A tryptophan on a short helix, with arginines on either side of it in the sequence, marked the binding site on this target, a GIY-YIG domain-containing protein from Actinomycetes. All structures and binding outcomes described here were computed predictions, and none was measured experimentally.

Target sequence: MTTPRLLRLRPWVVRAMIPDQLIGTYVLFRNGTEHYIGRSDTCLRRRLLAHCATARGEYFTYDVHPTPELAFAMECSLFHAHRHHLTNVLHPDRPDHQSPKCPFCLDALTNTLKSRLRSKTLL

Starting minibinder, 86 residues: NKFKEKTLSYATEVMDFTKAQGIDTSEIDDDFDEGISDFKKEEDPEQQINQAEALFWIFLRAYGKKPGTSPVIRLTRKNKDEVLNN

Here is the predicted structure of the unmutated complex.
């Protein structure tokens, strides 16, 4: 497992390192732990600059994604992986109603189990 | 710290050279100044390396180059020098 490099959450760093208009995910760190996660479907740079203005973390990591659906899947993965440390109140939102749901939620697992039980009953 | 001193010296020389070439640096001046101030305070070697990289990306923005995003042909410092000197 590779550990992503931590960057200082500073406006000049964000503008230097992250081109405009990229879709991506990020993790904000405070006191050495994953503190907050998020995604931008339009401009990762703008989202991180807003977090600089509110001092939402000390360091950050990020990833660029080709589509909002892939960014959402990664955001969900990060949310469930770091749930115990995160200050996020709400589960990530889908990019739109037609996008796939979070693959890690109990509701997704529950629906899978119901589908399997229905299949067995029809046999 | 030898890496830190060399980085500060080189970044300053590159900024002076950039301005001497007549390139408008107004879009990067605030980020450069803030970056130099932060870099002087940085004590973590890994962050010193990360910030040194970020400082040089700032210069590429002044030359019209952006990290990893555009299919547009980038003007390099070498190509600019060739155009200006020929």
């Amino acid at each position: 497992m590779t550990t992503p490099r931590l960057l200082r959450l500073r406006p000049w760093v964000v503008r230097a390192m992250i081109p405009d208009q990229l879709i991506g995910t990020y993790v904000l760190f405070r006191n050495g732990t994953e503190h907050y996660i998020g995604r931008s479907d339009t401009c990762l740079r703008r989202r991180l600059l807003a977090h600089c203005a509110t001092a939402r973390g000390e360091y950050f990591t990020y990833d660029v994604h080709p589509t909002p659906e892939l960014a959402f899947a990664m955001e969900c993965s990060l949310f469930h992986a770091h749930r115990h440390h995160l200050t996020n109140v709400l589960h990530p939102d889908r990019p739109d109603h037609q996008s796939p749901k979070c693959p890690f939620c109990l509701d997704a697992l529950t629906n899978t189990l119901k589908s399997r039980l229905r299949s067995k009953t029809l046999l | 710290n030898k890496f830190k001193e060399k980085t500060l010296s080189y970044a300053t020389e590159v900024m002076d050279f950039t301005k001497a070439q007549g390139i408008d640096t107004s879009e990067i001046d605030d980020d450069f100044d803030e970056g130099i101030s932060d870099f002087k305070k940085e004590e973590d070697p890994e962050q010193q390396i990360n910030q040194a990289e970020a400082l040089f990306w700032i210069f590429l923005r002044a030359y019209g180059k952006k990290p990893g995003t555009s299919p547009v042909i980038r003007l390099t410092r070498k190509n600019k020098d060739e155009v200006l000197n020929n």

The binder met that tryptophan, Trp12, with its second and third helices. Each variant was built on the best design so far, called the baseline, and compared with it.

Replacing Glu34 in the binder's second helix (Glu34 to Leu) was predicted to be harmless but no better, so the baseline stayed. Glutamate had formed a salt bridge with target Arg10 and rested against Trp12. Leucine kept only the tryptophan contact, though new packing on target Ala16 and Met17 in a shifted pose may have compensated.

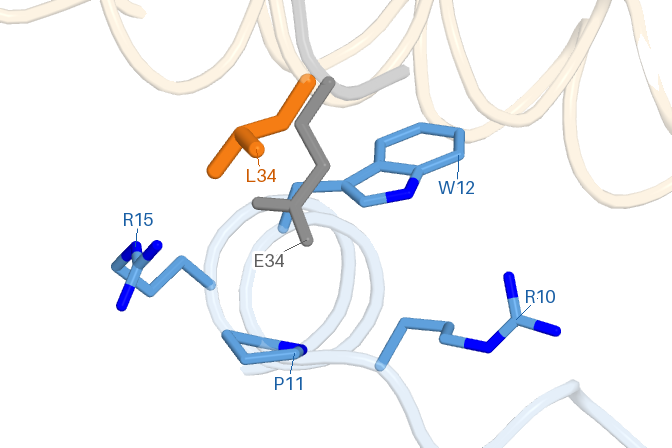
Glu34 to Leu beside target Arg10, Trp12 and Arg15, with the old side chain gray, the new one orange and target residues blue. Dashes in these pictures mark polar contacts in a single prediction; some don't hold up in repeat predictions, and the text doesn't count them.

Glu34 to Pro brought a large predicted loss, and the binder could no longer be placed reliably. Since leucine had shed the same salt bridge harmlessly, the likelier cause was the backbone: proline lacks the amide hydrogen that helical hydrogen bonding requires.

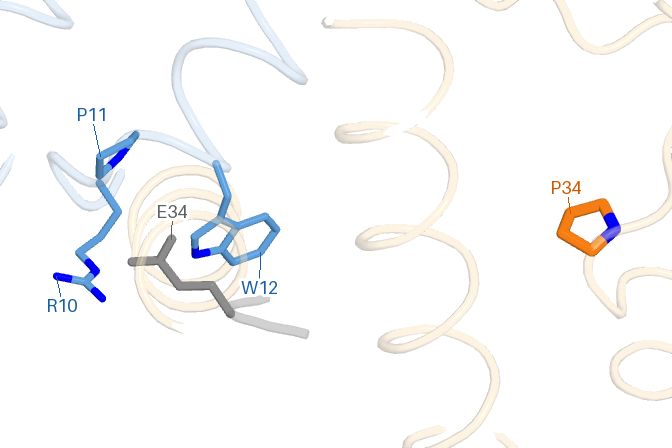
Glu34 to Pro, overlaid on the earlier pose, near target Arg10, Pro11 and Trp12.

In the third helix, Glu53 to Gln left predicted affinity about level and was not kept. The salt bridge to target Arg5 became a hydrogen bond, and this side chain's contact with target Met17 disappeared. As the pose moved, binder Pro67 reached Met17 and binder Lys66 met target Pro19, perhaps making up the difference.

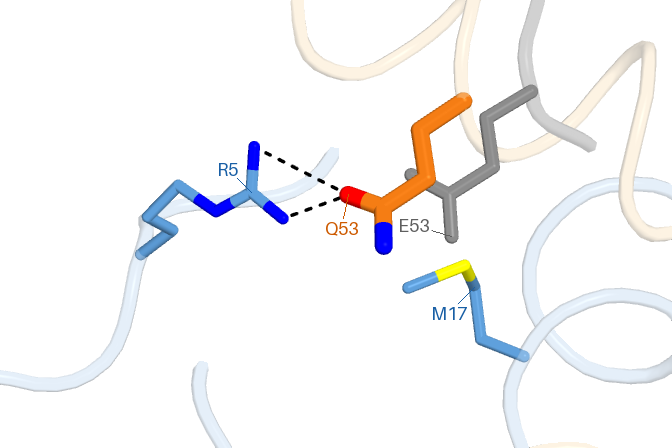
Glu53 to Gln with target Arg5 and Met17.

Gly35 to Tyr, in the second helix, was predicted to weaken binding. Glycine had only grazed target Trp12, whereas tyrosine lay against it. Despite some added packing elsewhere, binder Leu55 lost Trp12, binder Glu34 lost its salt bridge, and binder Arg61 approached the similarly charged target Arg45. The ring probably crowded an existing fit.

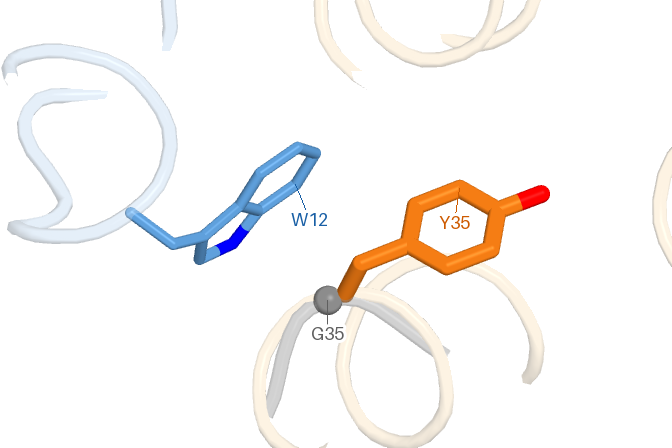
Gly35 to Tyr next to target Trp12.

Ala54 to Asp, in the third helix, was predicted to destabilize the complex severely. Alanine's methyl group had nestled against target Trp12 and Met17, and with aspartate no dependable pose emerged. Burying a charge among nonpolar groups means stripping away its water, a plausible source of the loss.

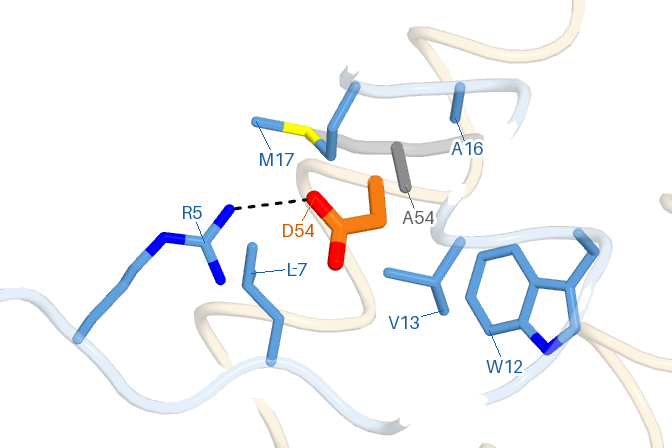
Ala54 to Asp among target Leu7, Trp12, Ala16 and Met17.

Predicted affinity fell with Asp31 to Glu in the second helix. Both acids touched target Trp12 and paired with target Arg15, and glutamate also packed against that arginine, so the local contacts did not explain the result. The longer side chain may have acted through the altered pose, which put binder Arg61 near target Arg45.

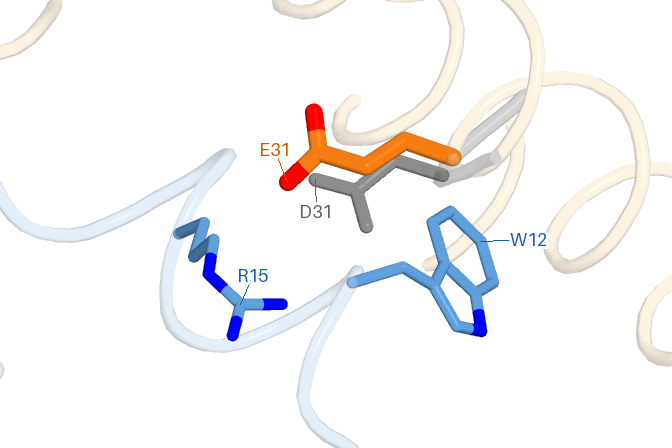
Asp31 to Glu with target Trp12 and Arg15.

Gln47 to Glu, early in the third helix, was predicted to be very harmful. Glutamine had hydrogen-bonded to the backbone of target Leu6 and leaned on target Tyr59. Glutamate engaged target Arg8 instead, and the binder moved. An amide can donate a hydrogen bond while a carboxylate cannot, which may explain why such similar shapes were not interchangeable.

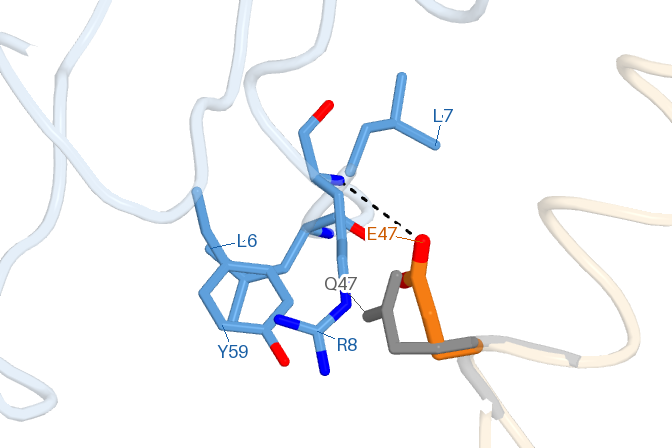
Gln47 to Glu near target Leu6, Arg8 and Tyr59.

Gly35 to Leu produced a large predicted loss. Like tyrosine, leucine made fuller contact with target Trp12 than glycine had, while binder Leu55 lost its own contact and binder Arg61 neared target Arg45. The pose also changed. Aromatic and aliphatic replacements together suggested that this position had little room for bulk.

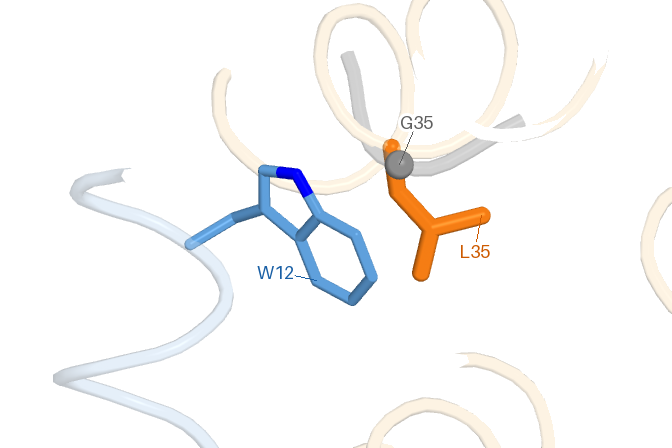
Gly35 to Leu next to target Trp12.

With Gln51 to Trp in the third helix, predicted affinity dropped sharply. Glutamine had lain against target Trp12, but the variant had no trustworthy pose from which to read contacts. A second indole ring may simply have been too large for the space.

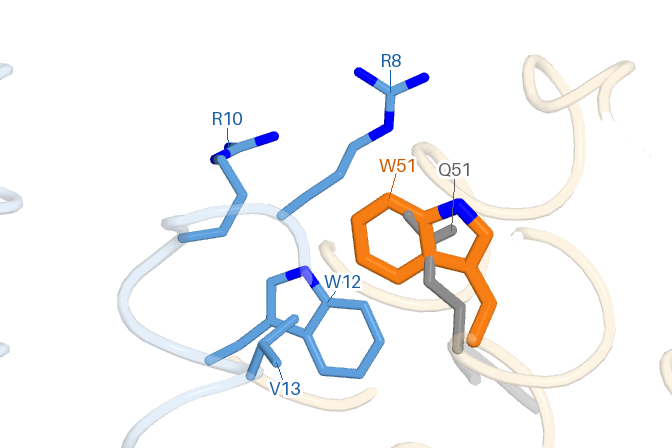
Gln51 to Trp among target Arg8, Arg10, Trp12 and Val13.

Gln47 to Asn was predicted to be harmful. The shorter amide still touched target Tyr59 but lost the hydrogen bond to the target's Leu6 backbone. In the rearranged interface, binder Asn50 lost its hydrogen bond to target Arg5, and binder Gln51 moved from target Trp12 to Leu7. Position 47 thus appeared to need glutamine's reach as well as its amide.

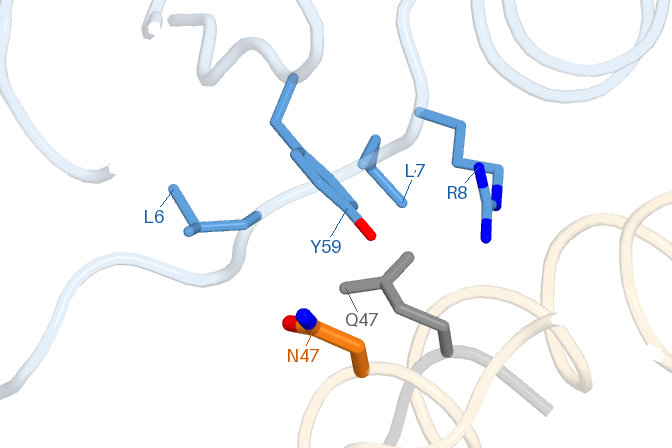
Gln47 to Asn near target Leu6, Leu7 and Tyr59.

Glu42 to Leu, in the loop between the second and third helices, was predicted to weaken binding greatly. Glutamate had made a salt bridge with target Arg8, which leucine cannot form, and the binder's placement became uncertain. That charge pair may have anchored the loop.

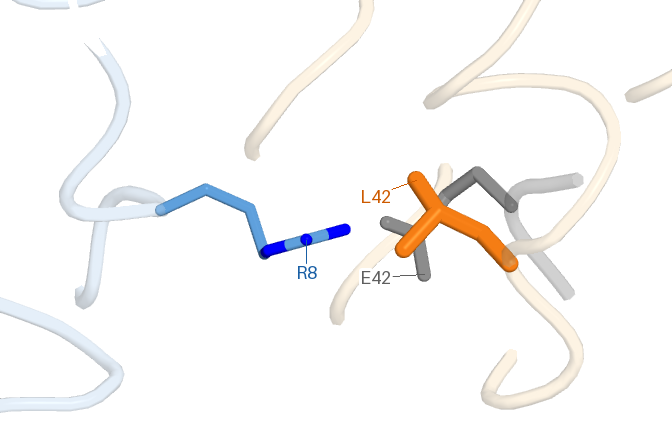
Glu42 to Leu beside target Arg8.

Ala54 to Glu gave a steep predicted loss. Where alanine had fitted against target Trp12 and Met17, glutamate yielded no reliable arrangement. Lengthening the acid evidently did not help, though these replacements could not separate the cost of charge from that of size.

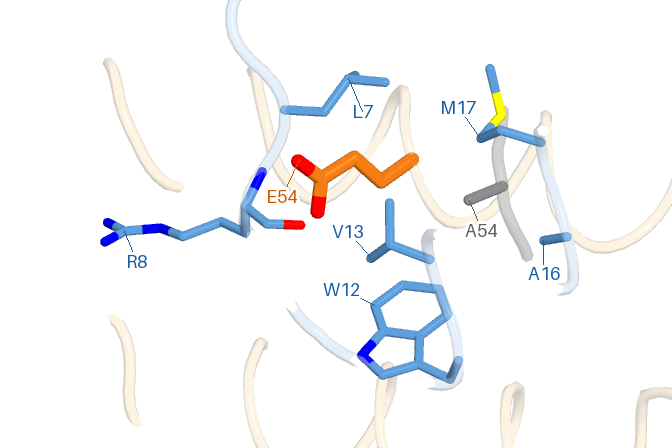
Ala54 to Glu, overlaid on the earlier pose, among target Leu7, Trp12, Ala16 and Met17.

Arg61 to Tyr, in the third helix, was predicted to strengthen binding, and this variant became the baseline. Arginine had hydrogen-bonded to the backbone of target Arg15 while sitting near that residue's positive charge. In a shifted pose, tyrosine kept the hydrogen bond and added contact with target Ala16. Relief of repulsion and extra packing could both have contributed.

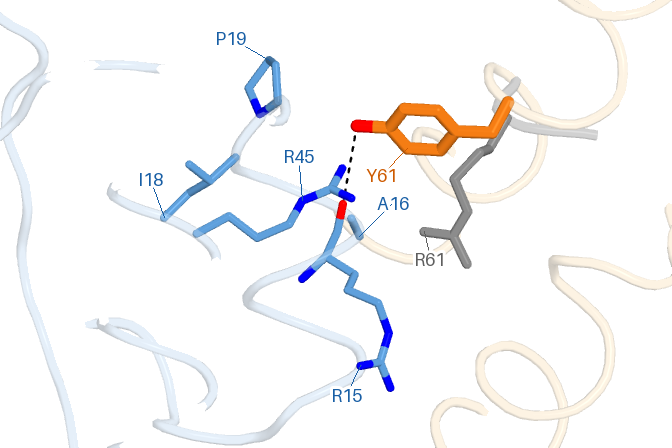
Arg61 to Tyr with target Arg15, Ala16, Pro19 and Arg45.

Thr76 to Ala, in the fourth helix, brought a predicted gain and joined Tyr61 in the baseline. Neither threonine nor alanine touched the target consistently, so contacts offered no explanation. Alanine favors helices more than threonine does and may have steadied the binder's own fold.

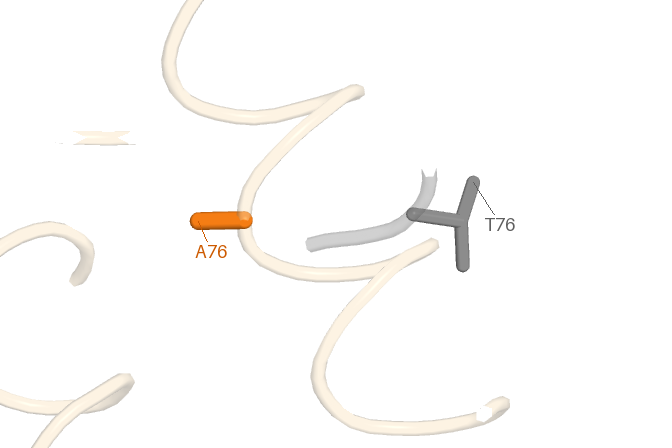
Thr76 to Ala, with the old binder overlaid on the new pose and no target residue near enough to draw.

Against this baseline, Glu42 to Tyr was predicted to destabilize the complex greatly. Tyrosine lay against target Arg8 but could not replace the salt bridge. Binder Gln47 also lost its bond to target Leu6, and binder Asn50 lost its hold on target Arg5 and Leu7. As with leucine, the missing negative charge seemed the likely cause.

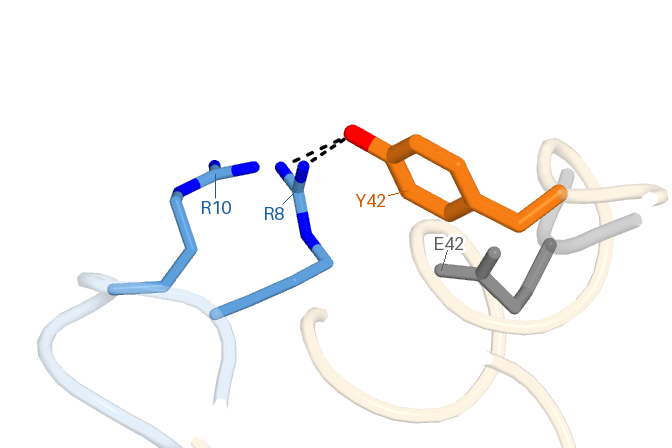
Glu42 to Tyr beside target Arg8 and Arg10.

Glu34 to Ile was predicted to be neutral, leaving the baseline in place. Isoleucine only brushed target Arg10 and Trp12, where glutamate had made a salt bridge and a packing contact. Those interactions apparently contributed little overall.

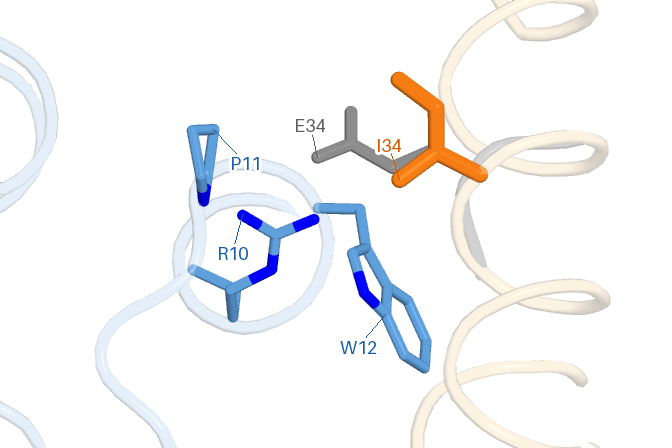
Glu34 to Ile near target Arg10, Pro11 and Trp12.

Predicted affinity hardly changed with Glu34 to Tyr, which was not carried forward. Tyrosine gave up the pairing with target Arg10 and scarcely reached Trp12. Binder Asp38 also paired with Arg10 in the baseline, which may have made the glutamate dispensable.

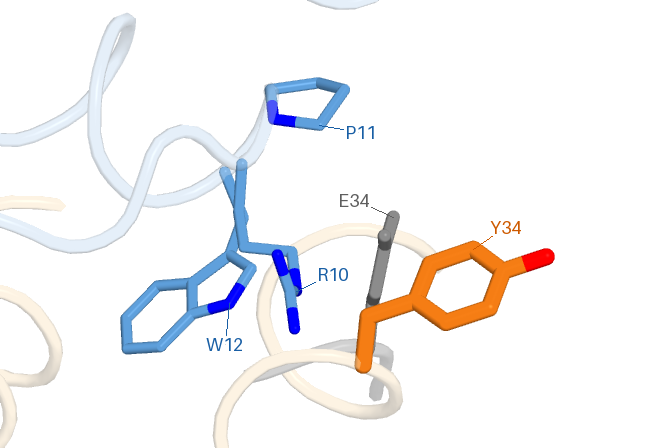
Glu34 to Tyr near target Arg10, Pro11 and Trp12.

The best design overall carried Arg61 to Tyr and Thr76 to Ala. It was predicted to bind more strongly than the starting design, with a confidently modelled interface.

Final sequence: NKFKEKTLSYATEVMDFTKAQGIDTSEIDDDFDEGISDFKKEEDPEQQINQAEALFWIFLYAYGKKPGTSPVIRLARKNKDEVLNN

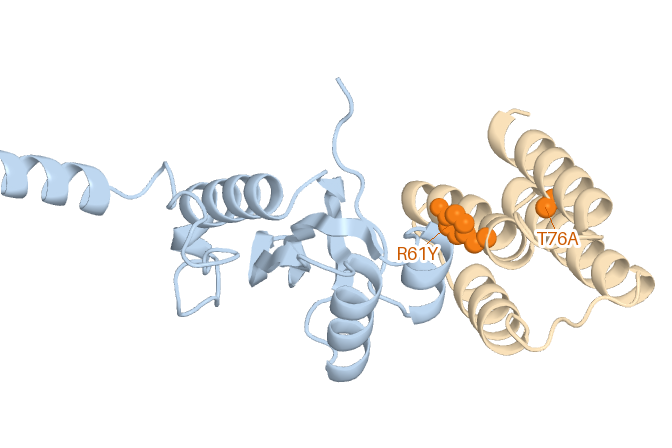
The whole final complex, with the target pale blue, the binder pale orange, and binder Tyr61 and Ala76 as orange spheres.

The predictions favored a binder that fitted closely around target Trp12, using Asp31 and Asp38 from one helix and Gln51, Ala54, Leu55 and Ile58 from the next. They preferred small residues at binder positions 35 and 54, the shorter acid at 31 facing target Arg15, and glutamate at 42 facing target Arg8. The amides of binder Gln47 and Asn50 held the target's Leu6 backbone. Binder Asp38, Asn50, Leu55 and Ile58 were never replaced, so their importance rested on modelled contacts alone.

At binder position 61 the predictions favored tyrosine over arginine, and in the final model its ring lay against target Ala16, Met17 and Pro19. Alanine was preferred at 76, away from the interface, while the binder's salt bridges at 34 and 53 appeared optional. The binder features to avoid, as predicted, were proline at 34, bulk at 35 or 51, an acid at 54, a shorter or acidic side chain at 47, and a hydrophobic one in place of the acid at 42.